Biochemist: How does an antibody grip a surface rich in acidic and amide side chains, groups that water already satisfies? That is the problem at this site on mouse small ubiquitin-related modifier 2.

Target: MADEKPKEGVKTENNDHINLKVAGQDGSVVQFKIKRHTPLSKLMKAYCERQGLSMRQIRFRFDGQPINETDTPAQLEMEDEDTIDVFQQQTGG

Starting antibody Fv: VH: QVQLVQSGAEVKKPGASVKVSCKAFGYTFTIRYMHWVRQAPGQGLEWVGWILFGIGRTNYAQKFQGRVTMTRDTSISTAYMELSRLRSDDTAVYYCARREKNQPGFAIWGQGTMVTVSS VL: DIQMTQSPSSVSASVGDRVTIACRASESISNYLNWYQQRPGKAPQLLIYAASTLQSGVPSRFSGSGSGTDFTLTINSLQPEDFATYYCQQDLYPPLTFGGGTKLEIK

Structural biologist: All structures and outcomes here are computed predictions, untested by experiment. Numbering is sequential along each chain, and residues without a heavy-chain or light-chain label are the target's.

Biochemist: Heavy-chain Trp50 lies against Gln65 and hydrogen-bonds to it. Does Trp50 to Asn make the antibody a weaker binder?

Structural biologist: No, a stronger one is predicted, and it becomes the working design. Asparagine keeps the hydrogen bond, while light-chain Pro94 gains contact with Pro66. A compact amide may suit Gln65 better than a bulky ring.

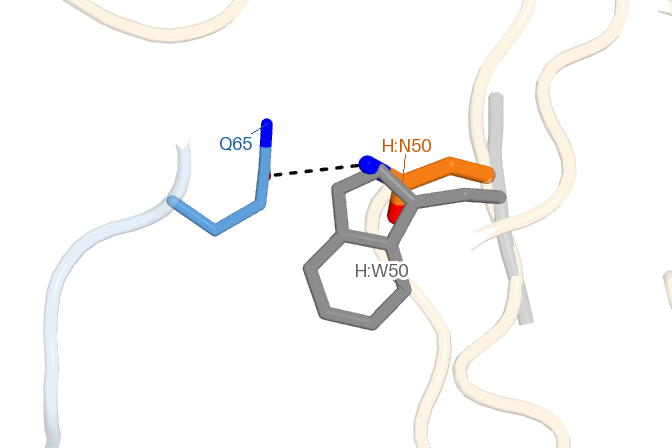
Heavy-chain Trp50 to Asn beside Gln65, with the old side chain gray, the new orange and the target blue. In every panel, a dashed line is a polar contact in that particular model; the text goes by what most predictions agree on, which may be fewer bonds.

Biochemist: Heavy-chain Lys101 forms a salt bridge with Glu79. What does Lys101 to Arg do to affinity?

Structural biologist: Nothing meaningful in the prediction, so lysine stays. Arginine bridges to Glu79 and Asp82 and bonds to the Asp80 backbone, but lysine may already supply the charge that matters.

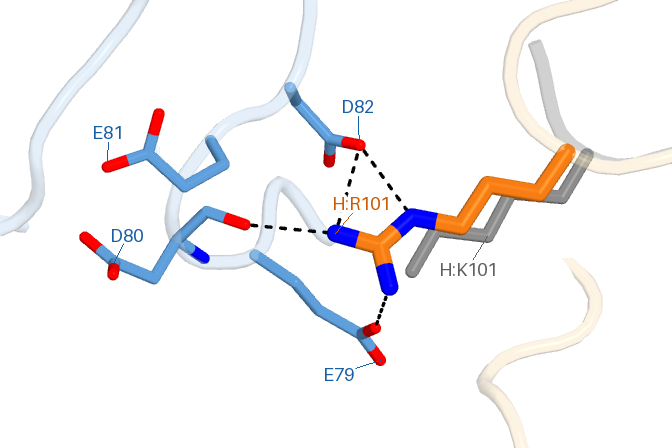
Heavy-chain Lys101 to Arg, with Glu79, Asp80 and Asp82.

Biochemist: Heavy-chain Arg32 touches Phe62 and Asp63, bonds to the Glu77 backbone, and pairs with Glu79 and Asp82. Is Arg32 to Asn positive, negative or null for affinity?

Structural biologist: Strongly negative, as modelled, so arginine stays. Asparagine touches Asp63 and bonds to the Leu76 backbone, but gives up the salt bridges and Phe62. This acidic patch probably needs arginine's reach and charge.

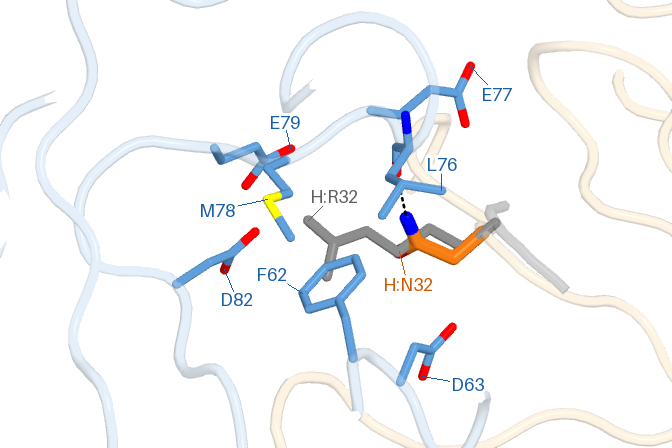
Heavy-chain Arg32 to Asn, with Phe62, Asp63, Glu79 and Asp82.

Biochemist: Heavy-chain Tyr33 rests on Asp63 and Gln65, its backbone bonding to Asp63. Does Tyr33 to Ser sacrifice binding strength?

Structural biologist: No, predicted strength is preserved, though the mutation is not kept. Serine only grazes those residues, but heavy-chain Leu52 and Asn59 pick up Gln65, which may compensate.

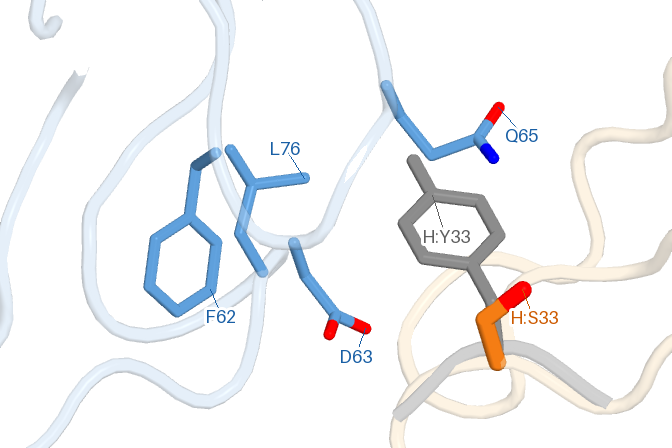
Heavy-chain Tyr33 to Ser, with Asp63 and Gln65.

Biochemist: Heavy-chain Arg57 makes a salt bridge with Asp71. How would you describe the impact of Arg57 to Tyr?

Structural biologist: A large predicted loss, so arginine remains. Tyrosine hydrogen-bonds to Asp71, but a neutral hydroxyl seems a poor substitute for a charge. Heavy-chain Asn50 also lets go of Gln65, and heavy-chain Ile55 of Gln75.

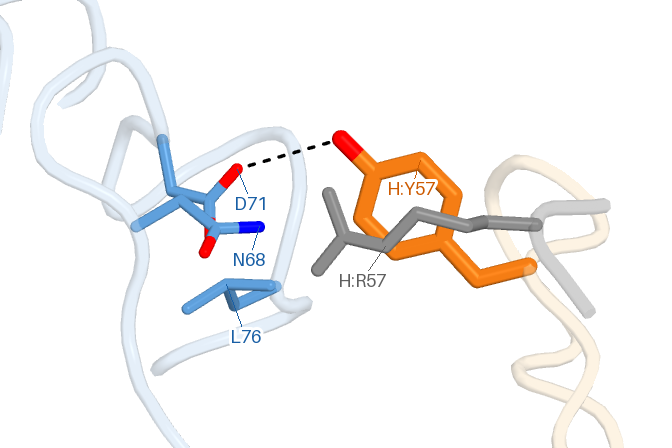
Heavy-chain Arg57 to Tyr, with Asn68, Asp71 and Leu76.

Biochemist: Light-chain Leu92 sits against Phe87. Does Leu92 to Met weaken binding?

Structural biologist: No, computed binding is about unchanged, and leucine stays. Methionine still meets Phe87, and its backbone bonds to Arg61 as that of light-chain Asp91 lets go. Either hydrophobic side chain appears adequate.

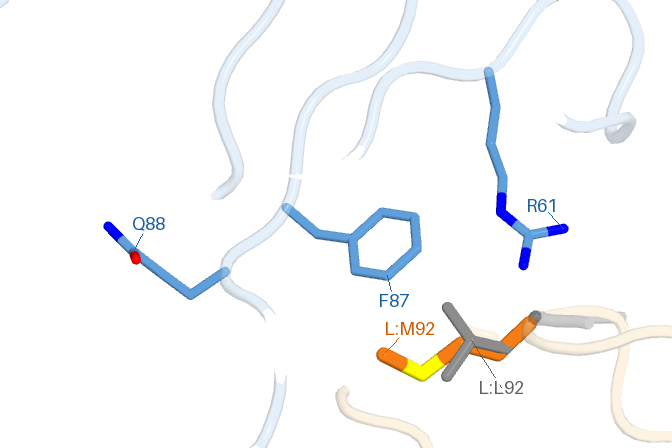
Light-chain Leu92 to Met, with Arg61 and Phe87.

Biochemist: Heavy-chain Phe53 only brushes Glu77. What does Phe53 to Arg do to affinity?

Structural biologist: It lowers predicted affinity, so the mutant is dropped. Arginine gains a salt bridge with Glu77, but heavy-chain Arg32 loses its bond to that residue's backbone, and heavy-chain Tyr33 its packing against Asp63. The new pairing may cost more nearby than it earns.

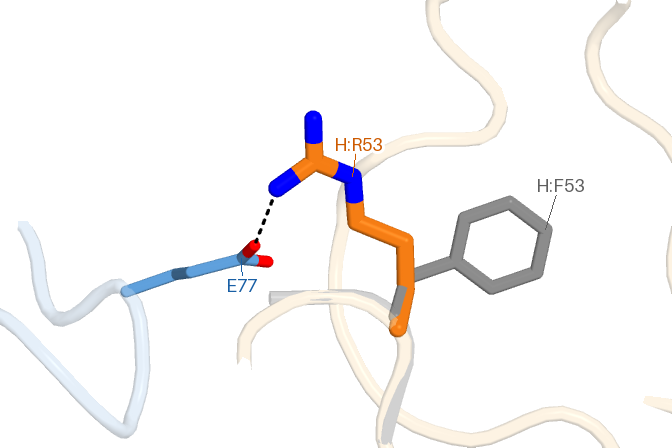
Heavy-chain Phe53 to Arg, with Glu77.

Biochemist: Heavy-chain Gly54 bonds through its backbone to Glu77. How do you rate Gly54 to Asn: positive, negative or null?

Structural biologist: Slightly positive in the prediction, and it joins the working design. Asparagine lies against Glu77 and bonds to the backbone of Ala74 and Gln75, in a helix. Having a side chain that reaches this surface may explain the small gain.

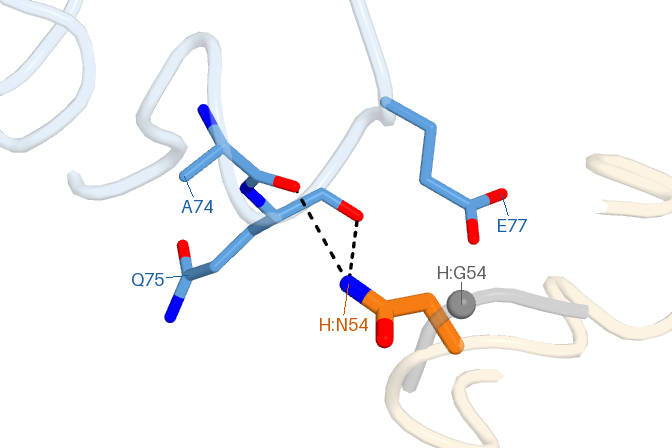
Heavy-chain Gly54 to Asn, with Ala74, Gln75 and Glu77.

Biochemist: In this new background, heavy-chain Lys101 still pairs with Glu79. Does Lys101 to Arg sacrifice strength here?

Structural biologist: No, modelled strength holds, and lysine again stays. Arginine keeps the salt bridge and adds packing against Glu79, suggesting that either positive side chain serves.

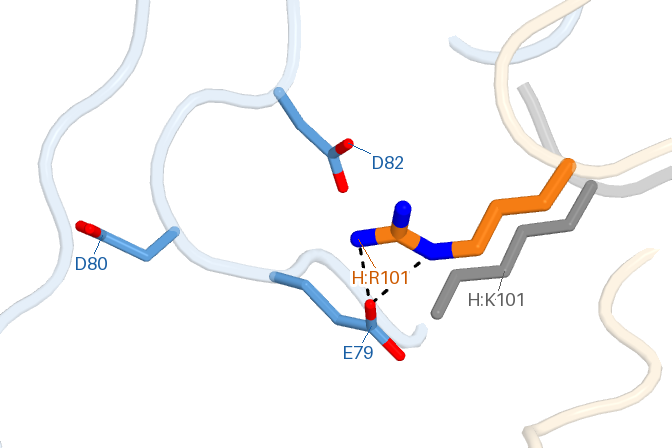
Heavy-chain Lys101 to Arg, with Glu79, Asp80 and Asp82.

Biochemist: Light-chain Pro94 touches Pro66. What is the impact of Pro94 to Asn on binding?

Structural biologist: Positive, as predicted by the model, and it is carried forward. Asparagine trades that contact for a hydrogen bond to Gln65, while heavy-chain Arg32 and Tyr33 gain contacts with Asp63. Amides both donate and accept hydrogen bonds, which probably suits this glutamine.

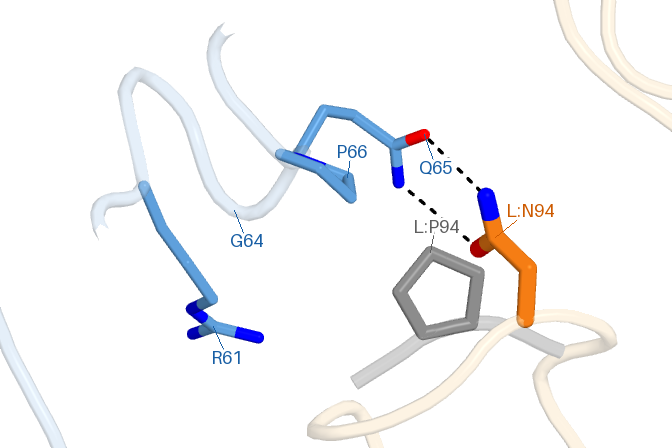
Light-chain Pro94 to Asn, with Gln65 and Pro66.

Biochemist: Heavy-chain Asn54 touches Glu77 and bonds to the Ala74 and Gln75 backbone. Does Asn54 to Lys make a weaker binder?

Structural biologist: No, expected binding is much the same, and asparagine stays. Lysine loses those bonds but lies along Gln75 and Glu77, so surface contact may matter more here than particular hydrogen bonds.

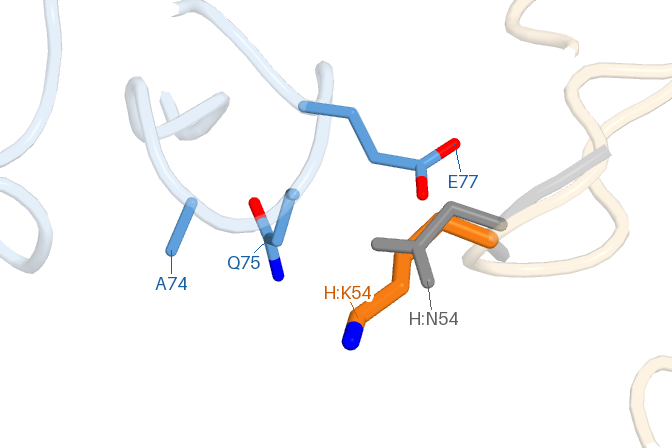
Heavy-chain Asn54 to Lys, with Ala74, Gln75 and Glu77.

Biochemist: Heavy-chain Tyr33 still rests on Asp63 and Gln65. What does Tyr33 to Thr do to affinity?

Structural biologist: Computed affinity falls, so tyrosine remains. Threonine hydrogen-bonds to both residues, but light-chain Asn94 loses its bond to Gln65, and heavy-chain Asn54 its bond to Ala74. Since serine is tolerated in an earlier background, ring loss alone is an unlikely explanation. Threonine's branched shape may unsettle its neighbors.

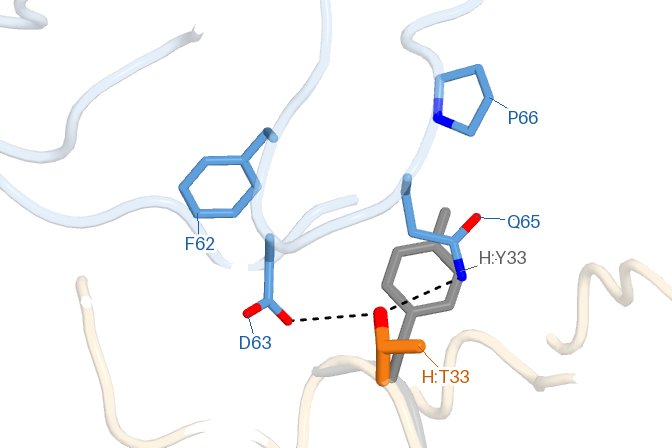
Heavy-chain Tyr33 to Thr, with Asp63 and Gln65.

Biochemist: Light-chain Tyr93 leans on Phe87. Is Tyr93 to Lys positive, negative or null?

Structural biologist: Most likely null, going by the prediction, and it is not adopted. Lysine leaves Phe87 and bonds to the backbone of the target's terminal Gly93. The ring contact seems dispensable, perhaps because light-chain Leu92 still covers Phe87.

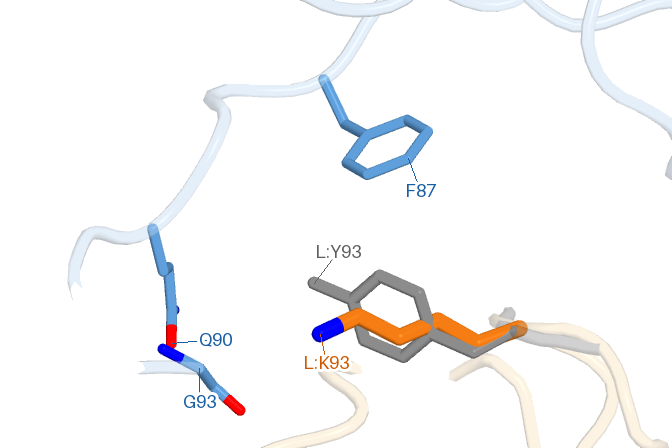
Light-chain Tyr93 to Lys, with target Phe87, Gln90 and Gly93.

Biochemist: Given heavy-chain Tyr33's contacts with Asp63 and Gln65, does Tyr33 to Phe sacrifice strength?

Structural biologist: No, predicted strength is preserved, and tyrosine stays. Phenylalanine keeps the same contacts, so the hydroxyl apparently adds little.

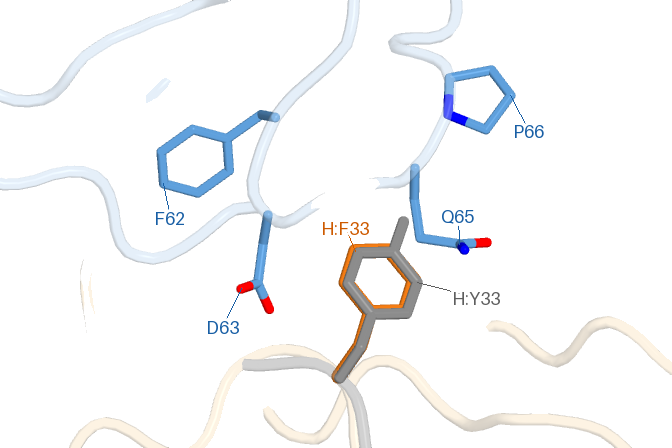
Heavy-chain Tyr33 to Phe, with Asp63 and Gln65.

Biochemist: Which design comes out best overall?

Structural biologist: The one combining heavy-chain Trp50 to Asn, heavy-chain Gly54 to Asn and light-chain Pro94 to Asn. It is predicted to bind far better than the start, with a confidently modelled interface.

Its sequence: VH: QVQLVQSGAEVKKPGASVKVSCKAFGYTFTIRYMHWVRQAPGQGLEWVGNILFNIGRTNYAQKFQGRVTMTRDTSISTAYMELSRLRSDDTAVYYCARREKNQPGFAIWGQGTMVTVSS VL: DIQMTQSPSSVSASVGDRVTIACRASESISNYLNWYQQRPGKAPQLLIYAASTLQSGVPSRFSGSGSGTDFTLTINSLQPEDFATYYCQQDLYNPLTFGGGTKLEIK

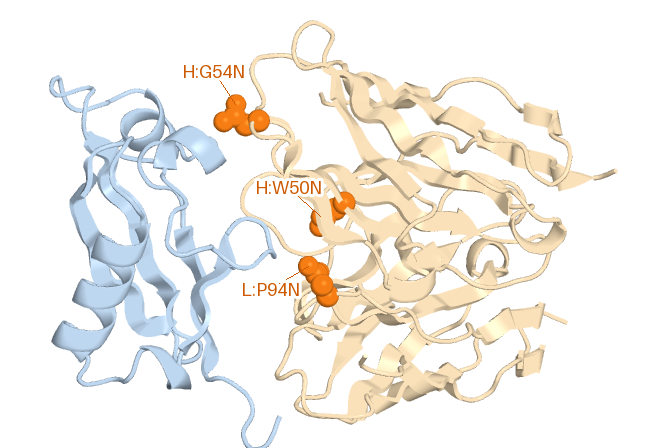
The final complex, with the target pale blue, the antibody pale orange and the changed side chains as orange spheres.

Biochemist: So what does this target want from a binder?

Structural biologist: The predictions favor well-placed positive charge, above all heavy-chain Arg32 by Phe62 and Asp82, and heavy-chain Arg57 at Asp71. Heavy-chain position 101 can meet Glu79 with lysine or arginine. Heavy-chain Arg99 pairs with Asp63, though no mutant tests it.

They also favor small amides around Gln65, at heavy-chain 50 and light-chain 94, and mildly prefer a side chain over glycine at heavy-chain 54. Leucine or methionine at light-chain 92 suits Phe87.

They disfavor the neutral replacements tried for heavy-chain Arg32 and Arg57, threonine at heavy-chain 33, and arginine at heavy-chain 53. Even on this acidic surface, a new salt bridge or hydrogen bond has to be weighed against the contacts it displaces.